# Nanobody substitutions against AmmeMemoRadiSam system protein A

The nanobody covers a surface of bacterial AmmeMemoRadiSam system protein A that spans helices, strands and loops, with hydrophobic side chains lying among charged ones. All structures and effects described here come from computation, and none has been measured in an experiment.

Target sequence: MPADRNRTDHQNDAIAGLLVPIARHSIQHGLRSNSPRSIKASDLPLEIRAPGASFVTLKIGERLRGCIGTLEAHQPLGLDVNHNAYKAAFSDPRFPPLNINECGNLNIHISILTAPVPFPAQSEQDLLRQIRPKQDGLYLTYANNRATFLPSVWSIFPDPNRFVNELKIKAGLPADFWSDEIQFQRYTVIDVDAGTL

Starting nanobody: QVQLVESGGGLVQAGGSLRLSCAASGSTSNIFMMGWYRQAPGKQRELVAAIFSSGYLKYGDFVKGRFTISRGNAKNTVYLQMNSLSVEDTAVYYCAALDFGPANRLLEYWGQGTQVTVSS

Modelled complex:
Amino acid sequence: MPADRNRTDHQNDAIAGLLVPIARHSIQHGLRSNSPRSIKASDLPLEIRAPGASFVTLKIGERLRGCIGTLEAHQPLGLDVNHNAYKAAFSDPRFPPLNINECGNLNIHISILTAPVPFPAQSEQDLLRQIRPKQDGLYLTYANNRATFLPSVWSIFPDPNRFVNELKIKAGLPADFWSDEIQFQRYTVIDVDAGTL
Amino acid sequence: QVQLVESGGGLVQAGGSLRLSCAASGSTSNIFMMGWYRQAPGKQRELVAAIFSSGYLKYGDFVKGRFTISRGNAKNTVYLQMNSLSVEDTAVYYCAALDFGPANRLLEYWGQGTQVTVSS
């Protein structure tokens, strides 16, 4: 337990140390050049070259200023962060492009999703017993109905039964729906505070 | 972008009532939750009441049946009926909204707040 925790914390610290500059440089480059920073995958350190999914969230004070992310890994983690940081700052359609006057108070947060793994359960009660509040993201699939809640949603629905029922509703299913054909996957999120720009 | 504008705050005597309203404008079609938080000087912001797109209602423990959240005819307006007010209810009341952006990330929007002052 302690050795595994220490090894995991060291790996997360190393990845954070590599991703924080990428996110910062992506935004700084966008301010100067009005274009995304170009990075070759072969120039990335090995630790962030494997495919990965990330979210970059920007805030000024407590107010959301931009948030762009990737649910399913499709490109190297380092490139994903570079892309999402730029888009969060300059291409989030909910906000005007970031300007230099905003930068002194811009807080950057990076979220890294672990790969979803099958979450078998013998029944709904079994699912509710196994799920870990504040840790598990949950992916639901039933035929063409699908949805996910990131772990941060536990702050809204701390009770597992409500959490799962609301996920069903988000997927387009009744709150009390259950079928042995429902497929669940679980994942977690590694959070990295990159501080102010 | 979602913008939230609160109204209805003011001064009221203990035992009295107030009705707060919050109007959302902008890109409101994906709002998952609207609700009310409050913050008294020197205290942490705390949930007062929330209404979710599912119809689920959530209240802070201190409400104890005194407050009721409801939705206007248009989905973009929520109300907080506050009854049996006491001096402990004095705070700035903030409207909040949550949506799930294209990336399934919880996105928080906040109003500027409306002052509620309860006099003894």
């Amino acid at each position: 337990m302690p050795a595994d925790r220490n090894r995991t914390d060291h790996q997360n610290d190393a990845i954070a140390g590599l991703l924080v500059p990428i996110a910062r440089h992506s935004i700084q480059h966008g301010l100067r050049s009005n274009s995304p920073r170009s990075i070759k995958a072969s120039d990335l350190p090995l630790e962030i070259r494997a495919p990965g999914a990330s979210f970059v969230t920007l805030k000024i004070g407590e107010r959301l200023r931009g948030c762009i992310g990737t649910l399913e890994a499709h490109q190297p983690l380092g490139l994903d962060v570079n892309h999402n940081a730029y888009k969060a700052a300059f291409s989030d359609p909910r906000f005007p492009p970031l300007n230099i006057n905003e930068c002194g108070n811009l807080n950057i947060h990076i979220s890294i999703l672990t790969a979803p793994v099958p979450f078998p359960a013998q029944s709904e009660q079994d699912l509710l017993r196994q799920i870990r509040p504040k840790q598990d993201g949950l992916y639901l699939t039933y035929a063409n109905n699908r949805a996910t809640f990131l772990p941060s949603v536990w702050s809204i629905f701390p009770d597992p039964n409500r959490f799962v029922n609301e996920l069903k509703i988000k997927a387009g299913l009744p709150a009390d729906f259950w079928s042995d054909e429902i497929q669940f996957q679980r994942y977690t999120v590694i959070d990295v505070d990159a501080g102010t720009l | 972008q979602v913008q939230l504008v609160e109204s209805g705050g003011g001064l009221v005597q203990a035992g009295g009532s107030l009705r707060l309203s919050c109007a959302a404008s902008g890109s409101t079609s994906n709002i998952f939750m609207m609700g009310w938080y409050r913050q008294a000087p020197g205290k942490q912001r705390e949930l007062v009441a929330a209404i979710f797109s599912s119809g689920y209602l959530k209240y802070g423990d201190f409400v104890k049946g005194r407050f009721t959240i409801s939705r206007g005819n248009a989905k973009n307006t929520v109300y907080l009926q506050m009854n049996s007010l006491s001096v402990e209810d004095t705070a700035v009341y903030y409207c909040a909204a949550l949506d799930f952006g294209p990336a399934n990330r919880l996105l928080e929007y906040w109003g500027q707040g409306t002052q509620v002052t309860v006099s003894s």

Numbering is sequential along each chain and follows no antibody scheme. Substitutions are always in the binder, whose recognition loops are CDR1, CDR2 and CDR3. Each mutant is made from and compared with the running best, initially the starting nanobody.

## 1. A103→P/L106→E

In CDR3, A103 rests on target F55 and L106 on target V153. What do proline and glutamate do here?

Result: The pair is computed to be strongly unfavorable and is dropped. No reliable binding pose emerges. Proline may distort the loop, or glutamate may be costly beside a hydrophobic surface.

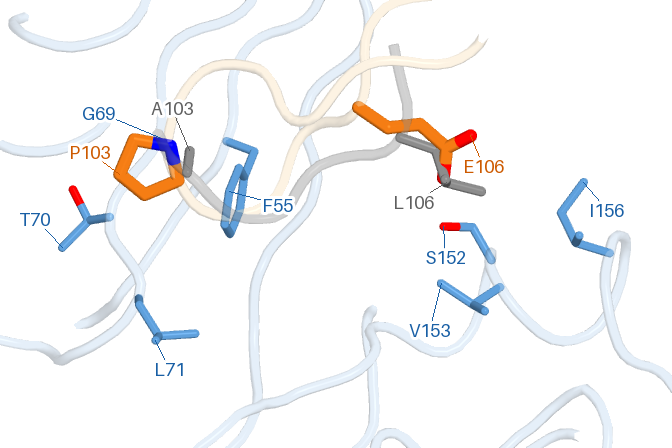
A103→P/L106→E is laid onto the earlier pose near target F55 and V153, with old side chains gray, new ones orange and target residues blue. The close-ups each come from a single predicted structure, whose polar contacts are dashed; the discussion ignores those that don't recur across predictions.

## 2. N104→D

CDR3 residue N104 lies against target T148 and hydrogen-bonds to target K170. How does its acidic counterpart fare?

Result: Predicted affinity is higher, and this mutant becomes the running best. D104 keeps the T148 contact and forms a salt bridge with K170. Aspartate probably helps by adding a complementary charge with little change in shape.

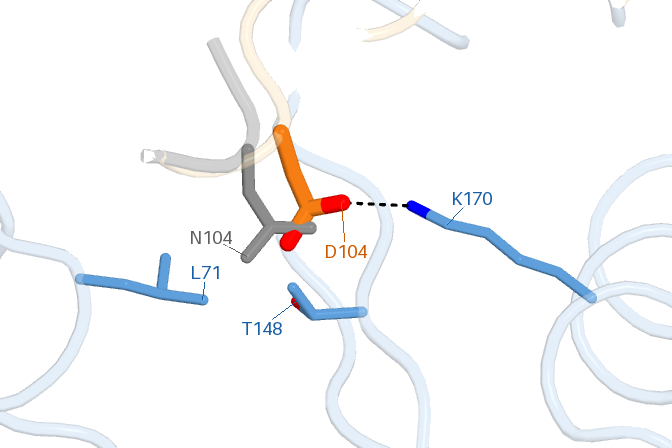
N104→D is shown with target L71, T148 and K170.

## 3. P102→E/A103→N/L107→D

In CDR3, P102 grazes target F55, C67 and R94, A103 sits on target F55 and L71, and L107 lightly brushes target L64 and R94. What happens when all three become polar?

Result: The combination is predicted to be beneficial and is carried forward. N103 lies along target G69, T70 and L71 and hydrogen-bonds to the G69 backbone, while D107 forms a salt bridge with target R94. E102 finds no lasting partner. Binder R105 gains a hydrogen bond to the target C67 backbone, though it also approaches the like-charged R94. The new polar bonds plausibly explain the gain, but no single substitution can be credited.

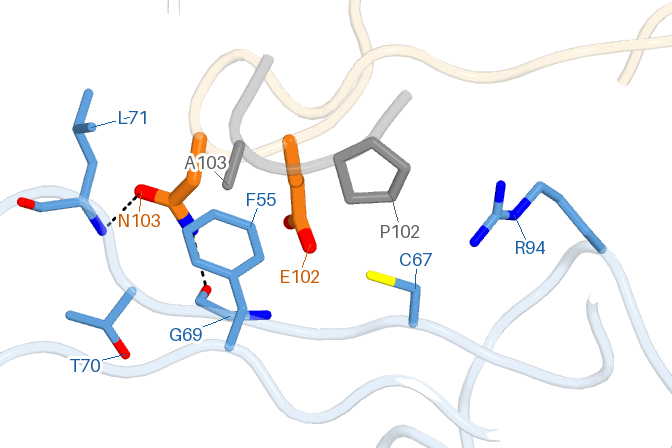
A103→N and P102→E are shown with target F55, G69, T70, L71 and R94.

## 4. S54→M

S54 in CDR2 hydrogen-bonds to target E166 and touches target I169. What is the effect of a longer, nonpolar side chain?

Result: This mutant is predicted to bind much more weakly, so serine stays. The complex cannot be modelled with confidence. Methionine lacks the hydroxyl that bonds to E166 and may also be too large for the site.

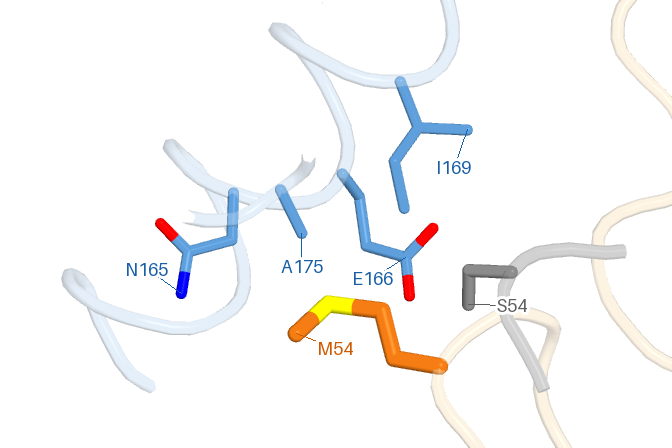
S54→M is shown with target N165, E166 and I169.

## 5. K58→E/D104→N/R105→L

K58 in CDR2 hydrogen-bonds to the target I156 backbone, and D104 pairs with target K170. R105 in CDR3 contacts target F55, C67 and R94 and bonds to the C67 backbone. What follows from changing all three charges?

Result: Predicted affinity is far lower, and the running best stands. E58 only skims target R162, N104 has a hydrogen bond to K170 in place of the salt bridge, and L105 rests on target C67 and L150. The backbone bonds from binder positions 58, 103 and 105 disappear, so several losses probably add up.

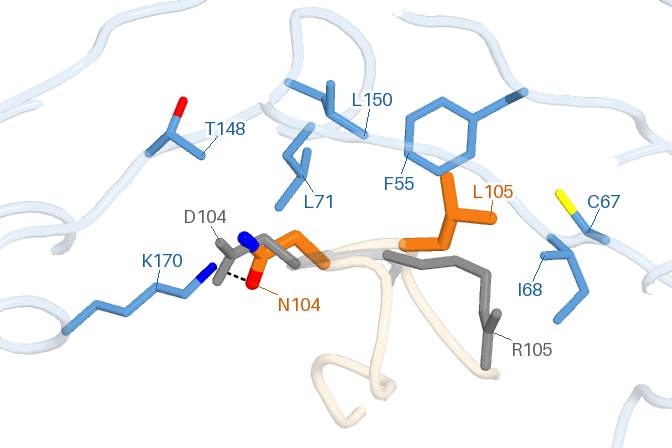
R105→L and D104→N are shown with target C67, T148, L150 and K170.

## 6. N103→G/R105→P

N103 and R105 hydrogen-bond to the target backbone at G69 and C67, respectively. How does CDR3 respond to glycine and proline?

Result: The change is predicted to be strongly deleterious and is discarded. There is no dependable pose to inspect. Neither replacement has a side chain that can donate a hydrogen bond, and both could alter the loop's shape.

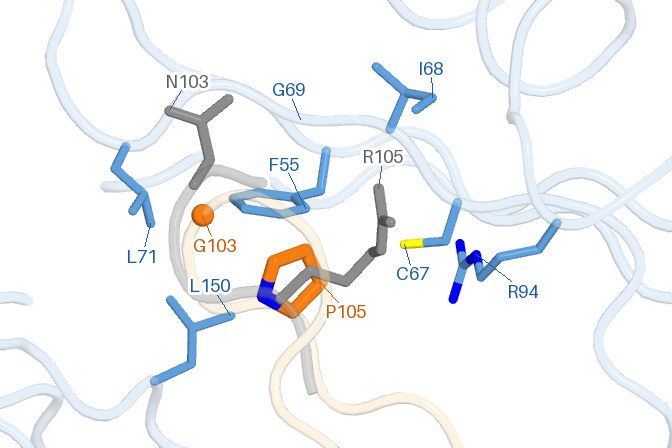
R105→P and N103→G are shown with target F55, C67, G69 and R94.

## 7. F100→L/D107→T

F100 in CDR3 lies against target F149 and K170, while D107 forms a salt bridge with target R94. What do leucine and threonine bring?

Result: Together they are computed to be highly unfavorable, and neither is kept. L100 hardly reaches F149 and K170. T107 touches target L64 and hydrogen-bonds to R94, while binder N103 shifts its backbone bond from target G69 to C67. Poorer packing and the missing charge pair may both contribute.

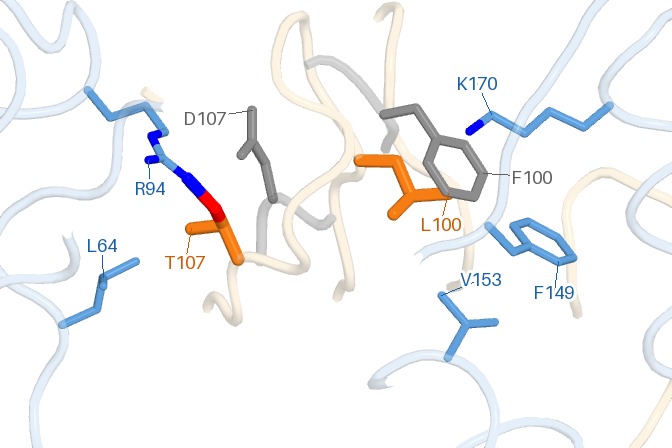
F100→L/D107→T is shown with target L64, R94, F149 and K170.

## 8. Y56→I/N103→S/L106→I

Y56 in CDR2 leans on target F157 and R162, N103 bonds to the target G69 backbone, and L106 now touches target I156. How do two isoleucines and a serine compare?

Result: Much weaker binding is predicted, leaving the running best unchanged. The nanobody's placement is uncertain, so contacts cannot identify the cause. Losing the aromatic ring at 56 or the reach of asparagine at 103 could matter.

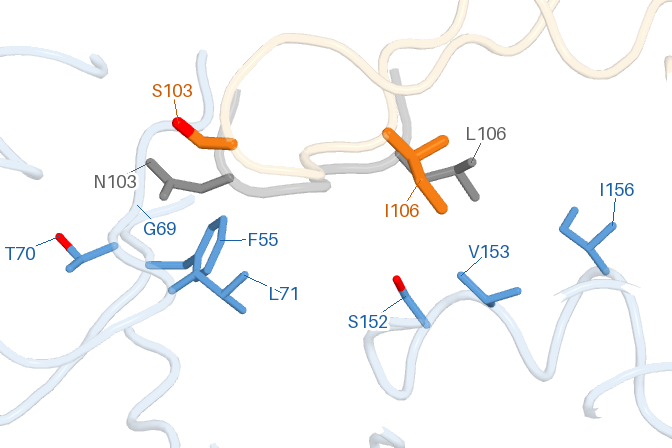
N103→S and L106→I are laid onto the earlier pose near target G69, L71, V153 and I156.

## 9. N103→T/R105→F

N103 runs along target G69, T70 and L71, and R105 meets target F55, C67 and R94. What if they become threonine and phenylalanine?

Result: Predicted affinity is lower, and the pair is set aside. T103 makes only glancing contact with L71. F105 sits against F55 and C67, but its packing apparently does not repay the backbone hydrogen bonds lost at both positions.

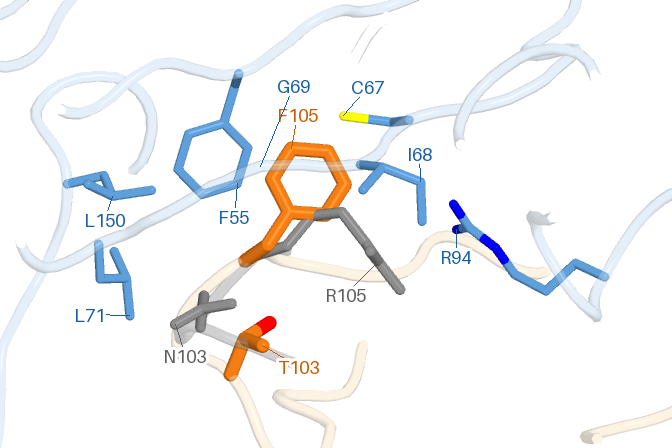
R105→F and N103→T are shown with target F55, C67, G69 and L71.

## 10. F32→M/R105→F

F32 in CDR1 touches target F157, and R105 bonds to the target C67 backbone. How does phenylalanine at 105 fare alongside methionine at 32?

Result: This pairing is predicted to be markedly deleterious and is not retained. M32 still touches F157, and F105 meets target F55 and L150. The C67 bond is gone, as is the bond from binder N103 to target G69. Replacing arginine may unsettle neighboring CDR3 contacts, although M32 could share the cost.

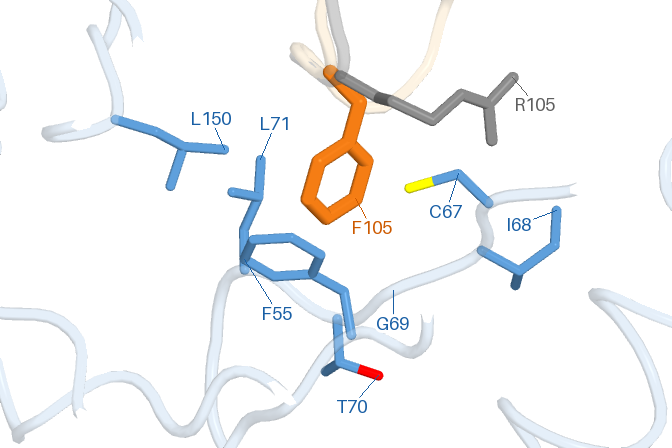
R105→F is shown with target F55, C67, G69 and L150.

## 11. F52→I

F52 in CDR2 rests against target I156 and F157. What happens when a branched aliphatic side chain replaces its ring?

Result: The substitution is predicted to be about neutral, and the running best keeps F52. I52 retains the F157 contact but not the one with I156, and binder N103 loses its packing against target G69 and T70. A smaller hydrophobic residue seems adequate here.

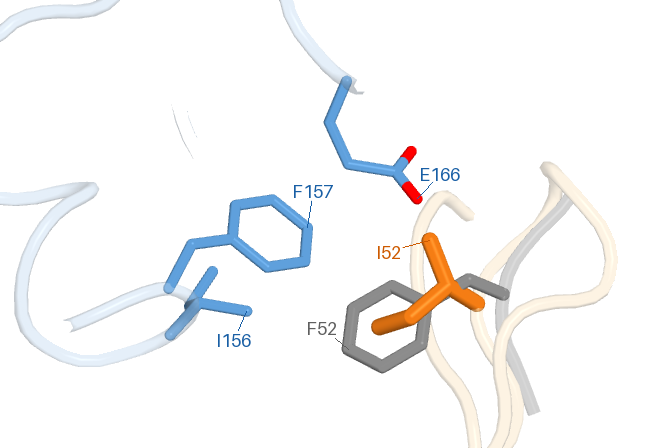
F52→I is shown with target I156, F157 and E166.

## 12. K58→F

K58 donates a hydrogen bond to the target I156 backbone. What does phenylalanine do in its place?

Result: The substitution is computed to be very unfavorable, so lysine remains. F58 makes no persistent contact with the target. Because nothing else is substituted, this suggests that lysine's long reach and terminal amine are valuable here.

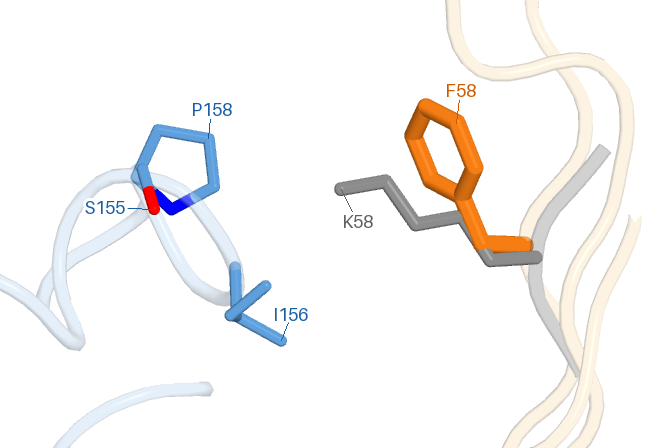
K58→F is shown with target S155, I156 and P158.

## 13. Y56→Q/D104→F

Y56 contacts target F157 and R162, while D104 touches target T148 and pairs with target K170. What comes of removing one ring and adding another?

Result: The mutant is predicted to bind far more weakly and is dropped. No trustworthy pose is found. Phenylalanine cannot form the salt bridge and glutamine offers less flat packing surface, but their effects cannot be separated.

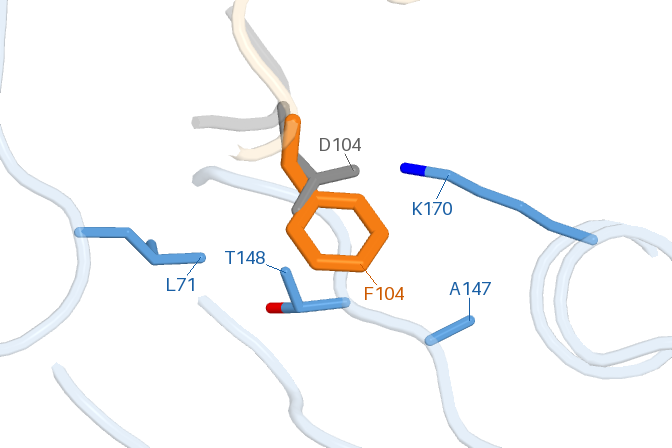
D104→F is laid onto the earlier pose near target L71, T148 and K170.

## 14. K58→M/R105→W

K58 and R105 bond to the target backbone at I156 and C67, respectively. How do methionine and tryptophan perform?

Result: The pair is predicted to be deleterious, and the running best holds. M58 touches target F157, and W105 spreads over target F55, C67, S111 and L150. Both backbone bonds are lost, and the added hydrophobic contact seems insufficient to replace them.

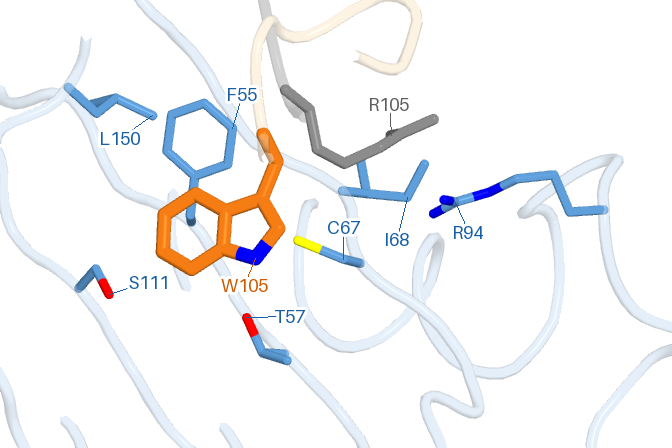
R105→W is shown with target F55, C67, S111 and L150.

## 15. F100→W/D104→M/Y109→E

In CDR3, F100 contacts target F149 and K170, D104 pairs with that same lysine, and Y109 just brushes target R94. What is the effect of replacing all three?

Result: Predicted affinity is much lower, and the mutant is discarded. W100 keeps phenylalanine's partners and adds target V153. M104 lies on target L71 and T148 without a salt bridge, and E109 has no stable contact. Losing the charge pair is a plausible cause, consistent with the other mutants that replace D104.

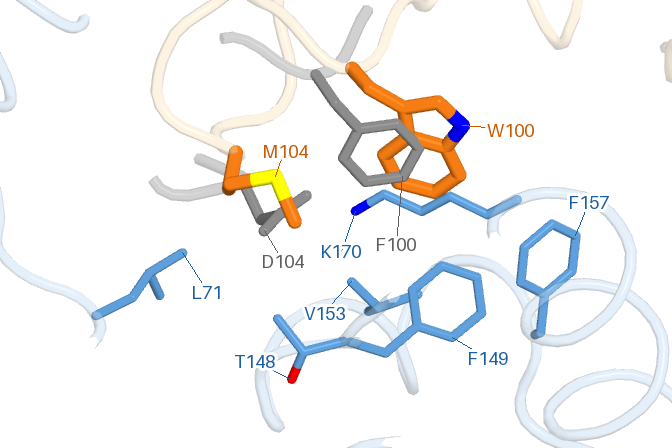
F100→W and D104→M are shown with target T148, F149, V153 and K170.

## 16. F100→W/L106→V

F100 sits against target F149 and K170, and L106 against target I156. What happens when the first grows and the second shrinks?

Result: This mutant is predicted to bind more tightly and becomes the running best. W100 again reaches target V153, while V106 maintains contact with I156. Binder F32 also gains contact with target I156, and binder N103 with target F55. The larger ring may fill the site better, though valine's share is not isolated. The outcome suggests that mutant 15 suffers from its other substitutions.

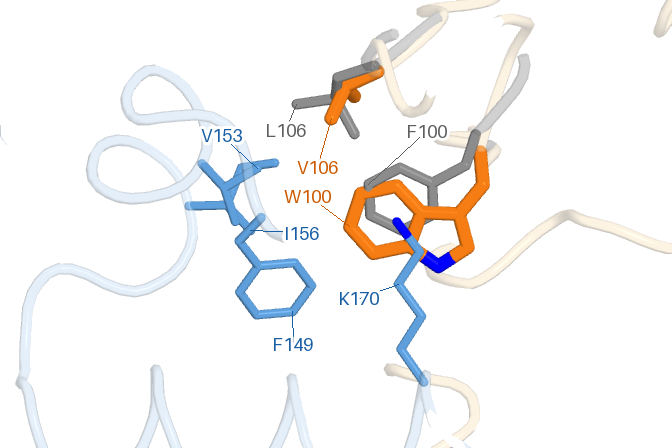
F100→W/L106→V is shown with target F149, V153, I156 and K170.

## The overall best design

Mutant 16 is the overall best, with far higher predicted affinity than the starting nanobody. It carries F100→W/P102→E/A103→N/N104→D/L106→V/L107→D, all in CDR3.

Final sequence: QVQLVESGGGLVQAGGSLRLSCAASGSTSNIFMMGWYRQAPGKQRELVAAIFSSGYLKYGDFVKGRFTISRGNAKNTVYLQMNSLSVEDTAVYYCAALDWGENDRVDEYWGQGTQVTVSS

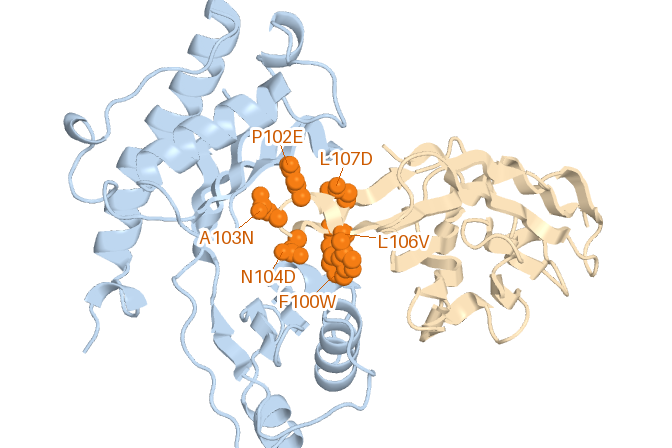
The whole final complex is shown with the target pale blue, the binder pale orange and side chains that differ from the start as orange spheres.

## What this target wants from a binder

The predictions favor acidic side chains facing the target's positive charges: binder D104 at target K170 and binder D107 at target R94. The case for D104 is clearer because it is introduced alone.

They also favor hydrophobic cover over target F149, V153, I156 and F157. This comes from a large aromatic residue at binder position 100, supported by binder F32, F52, Y56, L98 and V106. Position 52 tolerates isoleucine.

Hydrogen-bond donors complete the preferred interface. Binder K58, N103 and R105 reach the target backbone at I156, G69 and C67, respectively, and the small binder residue S54 bonds to target E166.

The predictions argue against trading these polar contacts for hydrophobic bulk, most directly at binder positions 54 and 58 and, in combined mutants, at 104 and 105. New prolines in CDR3, leucine at 100 and removal of the ring at 56 also warrant caution, although each is tested only alongside other substitutions.